Nanobody design against a BppU N-terminal domain-containing protein from Defluviimonas

Target sequence: MQFEIKQGEDLVIDFTRRDAAGVPVDISGDTITSKVAMRDFSGDLTTAKVNAAAGQGRLTASAAETATWPAATLEADVKFDGGAGQVRKSKTFRIKVTKGPTP

Starting nanobody, the binder, numbered sequentially along the chain: QVKLEESGGGLVQAGRSLRLSCAASEHLSSIFAMGWFRQAPGKERESVAVILIQSGMRSYADSVKGRFTISRDNAKKTLYLQMNSLKPEDTAVYYCAAERSLLSDELSWGQGTQVTVSS

Modelled complex:
């Protein structure tokens, strides 16, 4: 599923990491990183643990950051690094960035 | 798998309004994102509106922005699409979709509900 923003809008993505049965997975021990990218562009999403024991995290990009993003469809994912043998990534998801008349 | 059932479609005159509903089989809080898609005859399915369930962020296709509103009722496990100022080009089968988590590749789809806008 693709989510759309304009350049210069704040982006906030809340998520809950779940296992195959839909049960929240504790992310307290994970280092969480996230990137947005396309050909010739790469940026970071700021990560936070909102309620790590309940698997809850947040990805953000400020209005100032998204103002610098290309007007294109960007791909993104989330990496959960729990140490050796415990590195997992989300599926790739898409963020469509459009340019509006107001800067 | 999230089971989804759309309702509220029908035949309406241009300029009028219609509200679509999508009943989900589970609490919306367990879902990452939900959205409405549409497919007109001979065209590809296109995104209409998406809501990120936990953050409440919403996005709309340019063609419907200002006319359509996506919303939800968590108590009723229901997603809504309020469609105002309908135009003949809004004629399509409308599908509800749900994405349970960032870690899953599967989208759940409803069966669709027909919306026909007469001039």
């Amino acid at each position: 599923m693709q989510f759309e923003i304009k350049q210069g809008e704040d982006l906030v993505i809340d998520f809950t990491r779940r296992d195959a049965a839909g049960v929240p997975v504790d992310i307290s021990g994970d280092t969480i990183t996230s990137k947005v990218a396309m050909r010739d562009f790469s940026g970071d999403l700021t990560t936070a643990k909102v309620n790590a024991a309940a698997g809850q995290g947040r990805l953000t990009a400020s209005a100032a950051e998204t103002a610098t993003w290309p007007a294109a469809t960007l791909e993104a994912d989330v990496k959960f690094d729990g140490g050796a043998g415990q590195v997992r990534k989300s599926k790739t998801f898409r963020i469509k960035v459009t340019k509006g008349p107001t800067p | 798998q999230v089971k989804l059932e759309e309702s509220g479609g029908g035949l309406v005159q241009a300029g009028r309004s219609l509200r679509l509903s999508c009943a989900a089989s589970e609490h919306l809080s367990s879902i990452f994102a939900m959205g409405w898609f549409r497919q007109a005859p001979g065209k590809e399915r296109e995104s209409v509106a998406v809501i990120l369930i936990q953050s409440g962020m919403r996005s709309y296709a340019d063609s419907v922005k200002g006319r359509f509103t996506i919303s939800r009722d968590n108590a009723k496990k229901t997603l809504y699409l309020q469609m105002n100022s309908l135009k003949p080009e809004d004629t399509a089968v409308y599908y509800c979709a749900a994405e349970r988590s960032l870690l899953s590749d599967e989208l759940s789809w409803g069966q669709g509900t027909q919306v026909t806008v007469s001039s």

All structures and binding outcomes here come from computation, and none has been measured.

Step 1. Are the binder changes F32->M in CDR1 and S55->G in CDR2, made together, predicted to be deleterious to binding? Result: Yes, strongly. In the starting design, F32 rests on the target's I13 and F15, while S55 hydrogen-bonds to the backbone of the target's V12 and lies against V12 and D14. The variant cannot be placed reliably on the target. Losing an aromatic ring or a hydroxyl could each matter, but the pair does not separate them. Both changes are dropped.

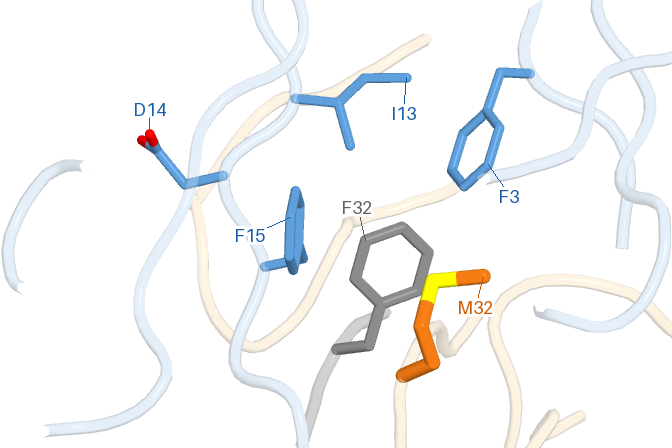
F32->M near the target's F3, I13, D14 and F15, with the old side chain in gray, the new one in orange and target residues in blue. The close-ups each come from a single predicted structure, whose polar contacts are dashed; only those that persist from model to model count as bonds in the text.

Step 2. Suppose only variants with better predicted binding are worth keeping. Does S30->G in CDR1 with R58->N in CDR2 qualify? Result: It doesn't; predicted binding goes down. The binder's S30 only grazes the target's R18, and its R58 only grazes the target's F3. Such faint contacts do not explain the loss, and the variant's position on the target is uncertain. The starting design stays.

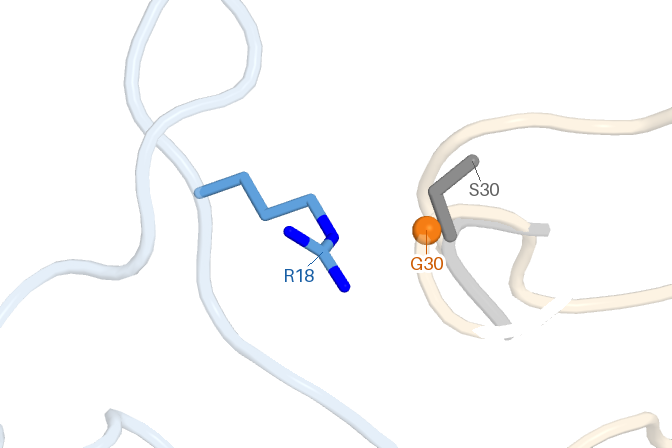
S30->G beside the target's R18.

Step 3. Is L107->E in CDR3 expected to enhance or reduce affinity? Result: It is expected to do neither. Leucine packs against the target's M1, whereas glutamate hydrogen-bonds to the backbone of M1. The binder's K65 also gains a salt bridge to the target's E4. The polar contacts may simply offset the lost packing, and the change is not adopted here.

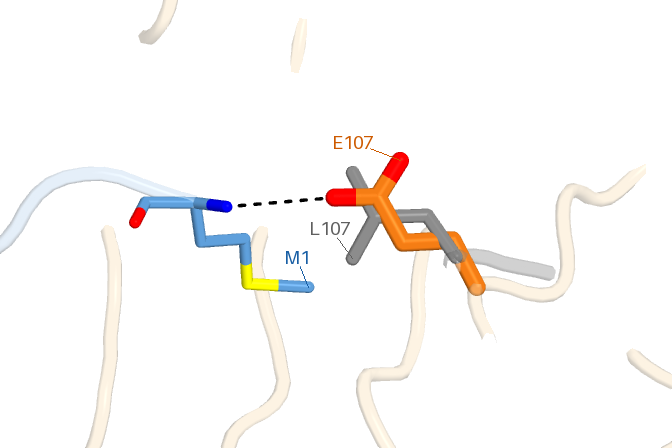
L107->E beside the target's M1.

Step 4. Is M57->Y in CDR2 predicted to harm binding? Result: Yes, it is predicted to be deleterious. M57 lies across the target's F3, L11 and V12, a nonpolar patch on its strands. With tyrosine, no dependable binding arrangement emerges. A flexible methionine probably adapts to this patch better than a rigid ring with a polar tip, and M57 stays.

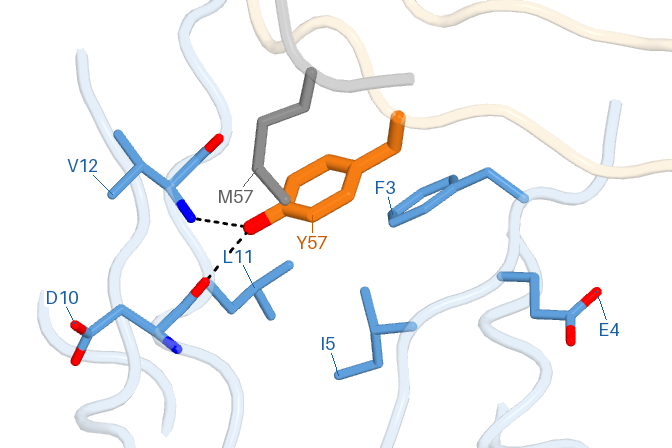
M57->Y with the target's F3, E4, I5, D10, L11 and V12.

Step 5. Does L52->G in CDR2 qualify as a predicted improvement? Result: It doesn't; predicted binding falls steeply. L52 presses against the target's F3 and I13. Glycine has no side chain to cover these hydrophobic residues, and the modelled complex becomes unreliable. This suggests that the leucine is a central piece of the interface, and it is retained.

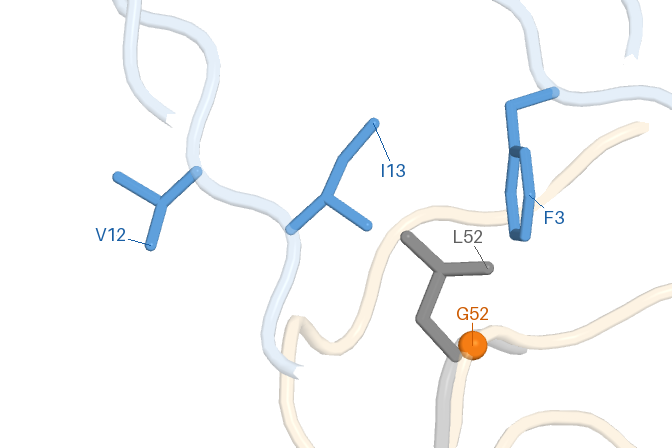
L52->G near the target's F3, V12 and I13.

Step 6. Is S30->A in CDR1 expected to raise or lower affinity? Result: Neither is expected. Alanine brushes the target's R18 just as lightly as serine does, so the hydroxyl appears to contribute little. The starting design remains the best design so far.

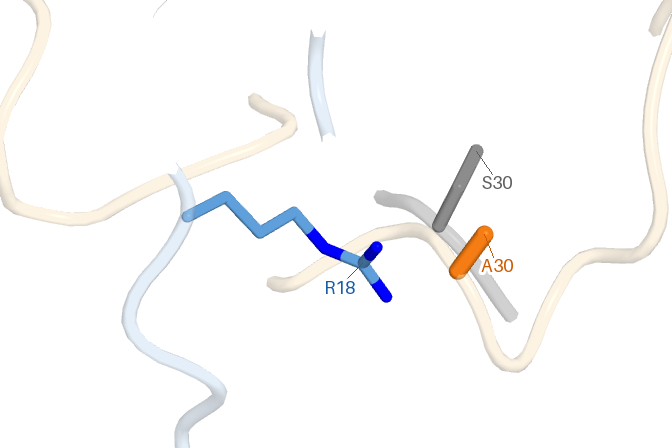
S30->A beside the target's R18.

Step 7. Is D105->G in CDR3 deleterious to predicted binding? Result: No, it is neutral. D105 packs against the target's K91, which glycine scarcely reaches. Meanwhile, the backbone of the binder's L103 gains a hydrogen bond to the backbone of K91. The loop may be compensating through its main chain, but without a net gain the change is set aside.

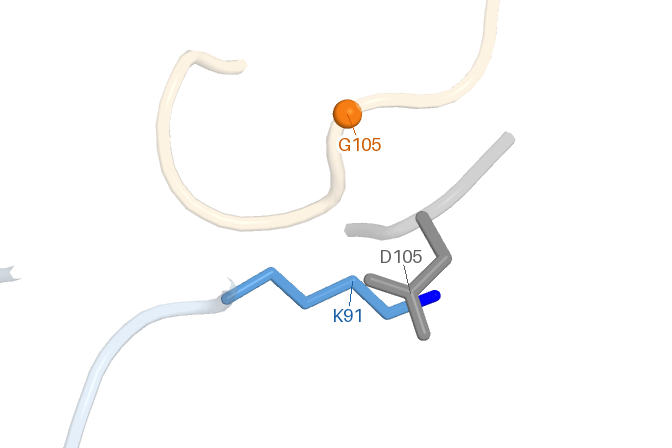
D105->G beside the target's K91.

Step 8. If the requirement is stronger predicted binding, does L103->T in CDR3 qualify? Result: It doesn't; predicted binding is flat. Leucine lies against the target's R17 and S90, and the smaller threonine keeps only S90. The target's R18 picks up a hydrogen bond from the backbone of the binder's S30 and packing from its R100, which may balance the loss. L103 stays for now.

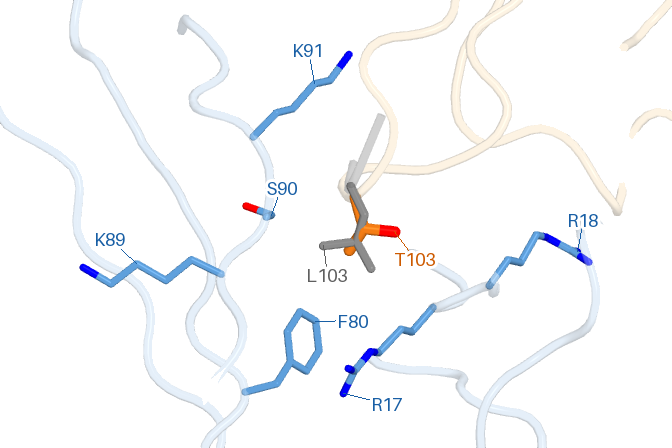
L103->T with the target's R17, R18, F80, K89, S90 and K91.

Step 9. Is E106->D in CDR3 expected to be affinity-enhancing or affinity-reducing? Result: It is expected to be neither. The change shortens the side chain and preserves its charge, and neither residue makes lasting contact with the target. The binder's S55 stops packing against the target's D14, at no evident cost. The change is not kept.

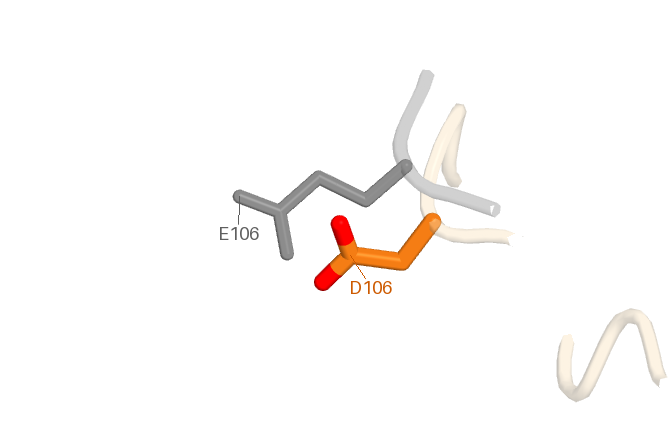
E106->D, with no target residue near enough to be drawn.

Step 10. Is S101->Y in CDR3 predicted to be deleterious? Result: Yes, predicted binding weakens. Serine makes only glancing contact with the target's K91, and the tyrosine variant has no trustworthy placement. The large ring might crowd the interface or reshape the loop, though the contacts cannot establish this. S101 is retained.

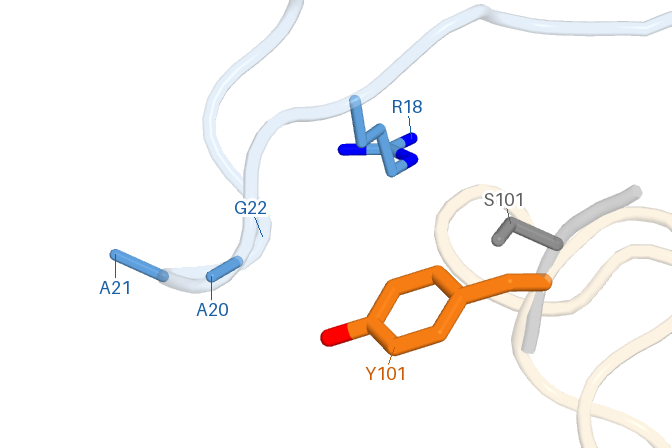
S101->Y near the target's R18, A20, A21 and G22.

Step 11. Does A97->W, at the base of CDR3, earn a place by improving predicted binding? Result: It doesn't; predicted binding holds level. Alanine hardly reaches the target's M1, while tryptophan packs against it, as the binder's F32 now does too. However, the binder's F37, V50 and E99 all lose their packing with M1. The ring seems to replace existing contacts rather than add to them, so the starting design stands.

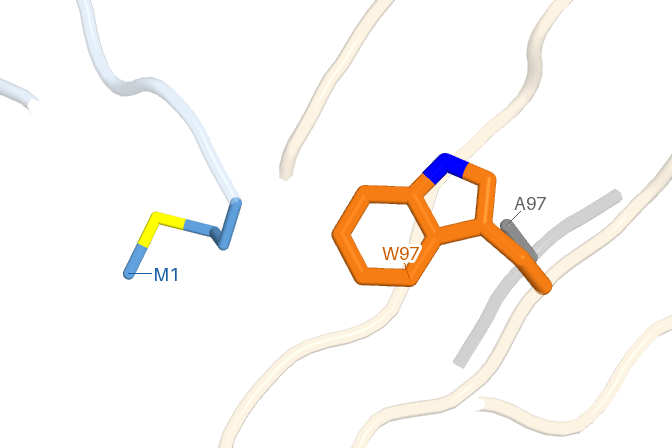
A97->W beside the target's M1.

Step 12. Is L103->W in CDR3 expected to enhance or reduce affinity? Result: It is expected to enhance it. Tryptophan preserves leucine's packing against the target's R17 and S90 and also reaches its F80. The backbone of the binder's S104 gains a hydrogen bond to the target's K91, although the binder's L102 loses its packing with the target's F15. A broad ring suits both an aromatic neighbor and the long arginine side chain. Since threonine was neutral here, the gain plausibly comes from the extra reach to F80. This variant becomes the best design so far.

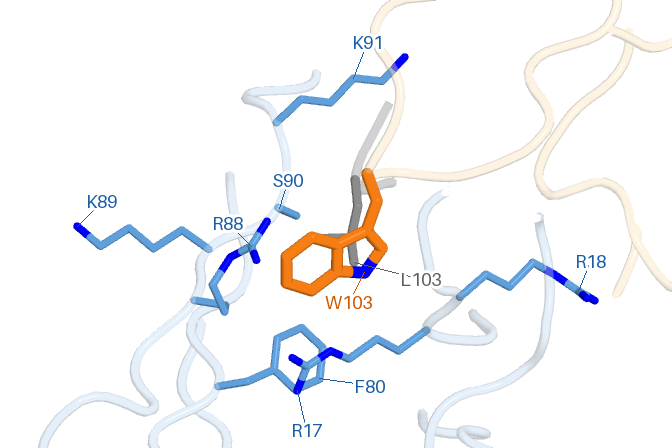
L103->W with the target's R17, R18, F80, R88, K89, S90 and K91.

Step 13. With W103 in place, is Q54->G in CDR2 together with L107->E in CDR3 predicted to be deleterious? Result: No; the pair is predicted to be advantageous. Q54 packs against the target's D14 and F15 and hydrogen-bonds to its T16, whereas glycine only skims D14. E107 again trades packing on the target's M1 for a hydrogen bond to its backbone. The contacts do not readily explain the gain, though glycine might let CDR2 settle more comfortably. L107->E was neutral alone, but that was before W103, so neither change can take sole credit. Both join W103 in the best design so far.

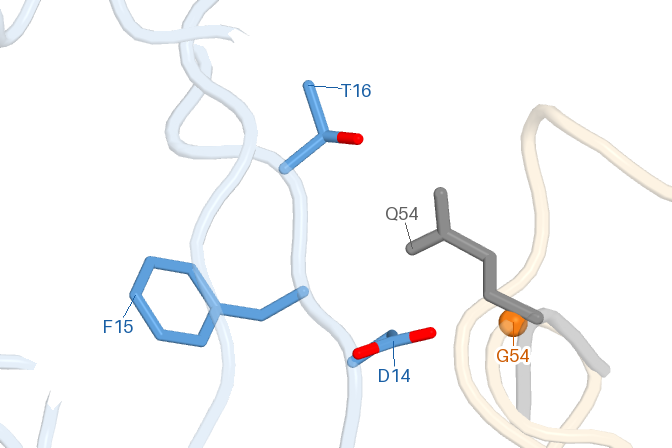
Q54->G near the target's D14, F15 and T16.

Step 14. Does S30->D in CDR1 with R100->E in CDR3 qualify as a further predicted improvement? Result: It doesn't; predicted binding is about the same. Aspartate turns a faint contact with the target's R18 into a salt bridge. Position 100 has no persistent target contact with either charge. The new charge pair brings no net benefit in this combination, and neither change is kept.

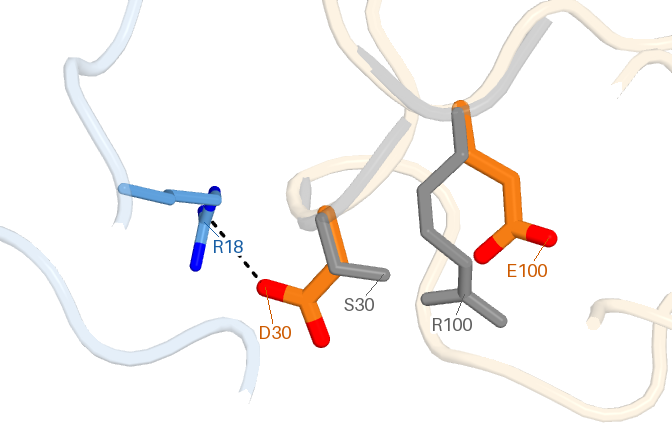
S30->D and R100->E, shown with the target's R18.

Step 15. Is S55->R in CDR2 expected to strengthen or weaken binding? Result: It is expected to weaken it greatly. Arginine still packs against the target's V12 and D14, and its backbone hydrogen-bonds to D14. However, serine's hydrogen bond to the V12 backbone disappears, and the new positive charge lies close to the target's own R58. The lost bond and the repulsion are both likely contributors, and S55 stays.

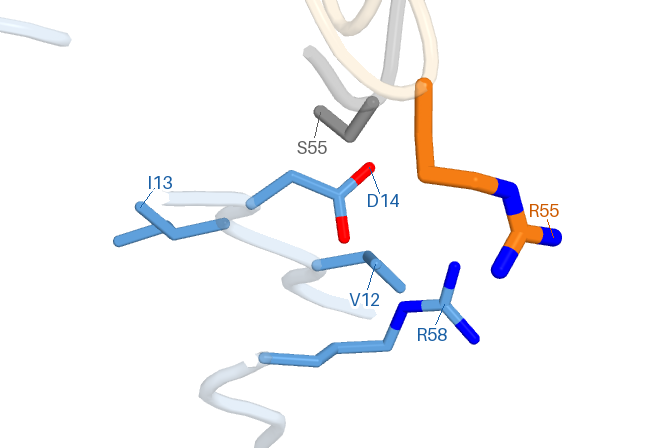
S55->R with the target's V12, I13, D14 and R58.

Step 16. Is S30->D alone predicted to be deleterious? Result: No, it is neutral. Once more, aspartate forms a salt bridge with the target's R18, which serine barely meets. Alanine was also neutral here, so this position seems to have little influence, perhaps because water competes for a charge pair at the rim of an interface. The change is not adopted.

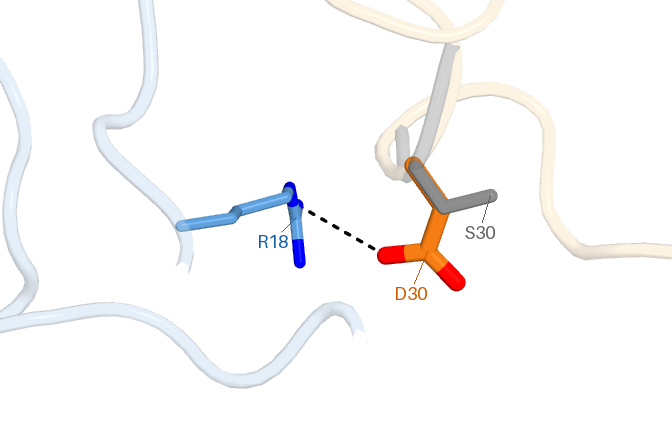
S30->D beside the target's R18.

Step 17. Does S30->D combined with S104->D in CDR3 pass the test of better predicted binding? Result: It doesn't; the prediction is flat. The salt bridge from D30 to the target's R18 returns, and the binder's E107 gains packing against the target's M1. D104 hydrogen-bonds to the target's K91 through its backbone, just as serine does, which may be why its side chain makes little difference. The best design so far is unchanged.

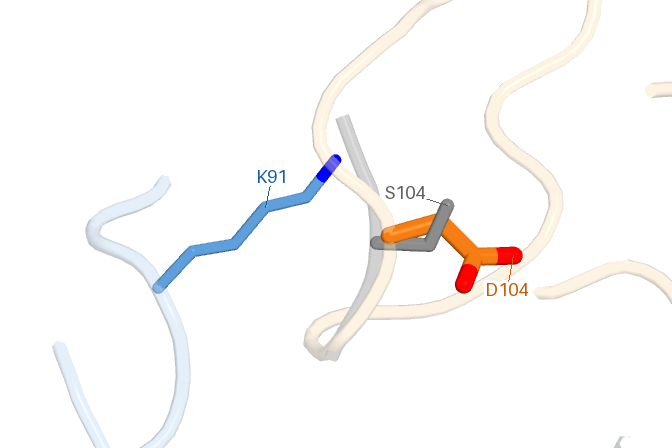
S104->D beside the target's K91.

Step 18. Is R100->E alone expected to raise or lower affinity? Result: It is expected to do neither. Neither arginine nor glutamate holds a contact with the target, which fits the tolerance for reversed charge. The binder's F32 gains packing against the target's F15 without any clear predicted benefit. R100 stays.

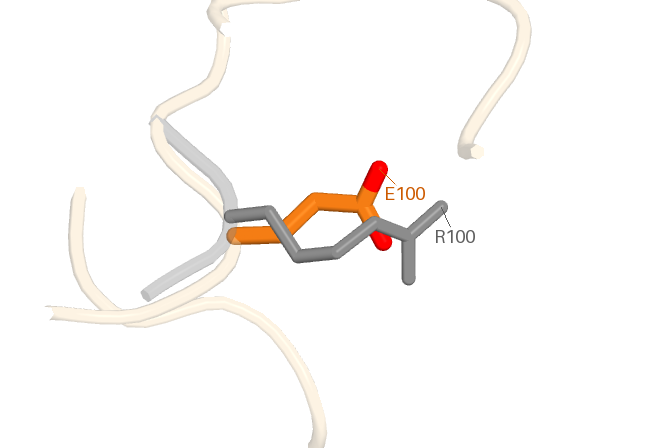
R100->E, with no target residue within drawing range.

Step 19. Are L52->V and S55->G, both in CDR2, predicted to be deleterious together? Result: Yes, severely. Valine keeps leucine's packing against the target's F3 and I13 and adds D14. Glycine gives up serine's hydrogen bond and packing with the target's V12, leaving only a light touch on D14. Elsewhere, the binder's S29 gains a backbone hydrogen bond to the target's R18 and its F32 gains packing on F3 and F15, while its E107 loses the bond to the M1 backbone. Every variant lacking S55 fares much worse, which points toward the serine, but a share for valine cannot be excluded. Both changes are dropped.

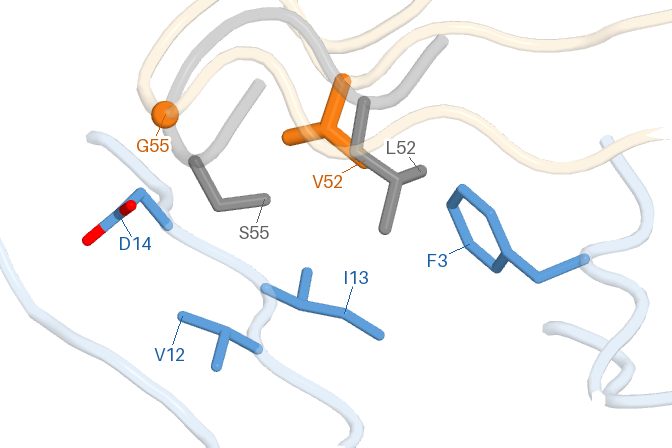
L52->V and S55->G with the target's F3, V12, I13 and D14.

The best design overall comes from step 13 and carries Q54->G, L103->W and L107->E. It is predicted to bind far better than the starting design, and its interface is modelled with confidence.

Final sequence: QVKLEESGGGLVQAGRSLRLSCAASEHLSSIFAMGWFRQAPGKERESVAVILIGSGMRSYADSVKGRFTISRDNAKKTLYLQMNSLKPEDTAVYYCAAERSLWSDEESWGQGTQVTVSS

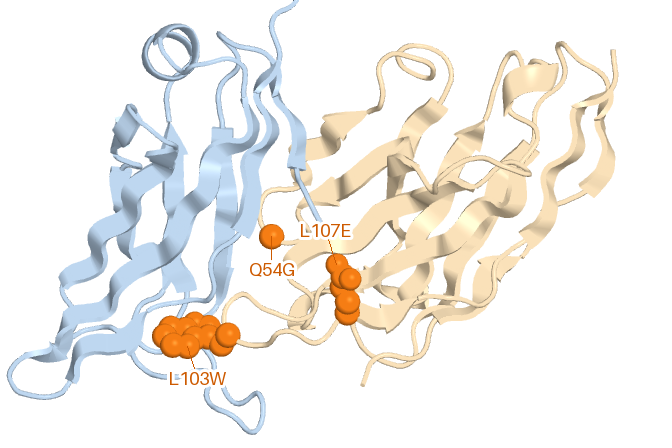
The whole final complex, with the target in pale blue, the binder in pale orange and the side chains that differ from the start as orange spheres.

The predictions favor a binder that covers the target's F3, L11, V12 and I13 with nonpolar side chains, particularly leucine at binder position 52 and flexible methionine at 57, with F32 and V50 alongside. They also favor serine at 55, small enough to sit against the target's strand and able to hydrogen-bond to the V12 backbone.

In CDR3, the predictions favor a large aromatic residue at 103 that spans the target's R17, F80 and S90. Around it, the binder's L102 packs against the target's F93, while the loop backbone and a salt bridge from E99 hold the target's K91. Glycine at 54 and glutamate at 107 are supported as a pair.

The changes to avoid are stripping the side chain from binder position 52, replacing S55, notably with a positive residue near the target's R58, and putting tyrosine at 57 or 101. A salt bridge to the target's R18, a bulkier residue at 97 beside its M1, and the substitutions tried at 100, 105 and 106 offer no clear predicted gain.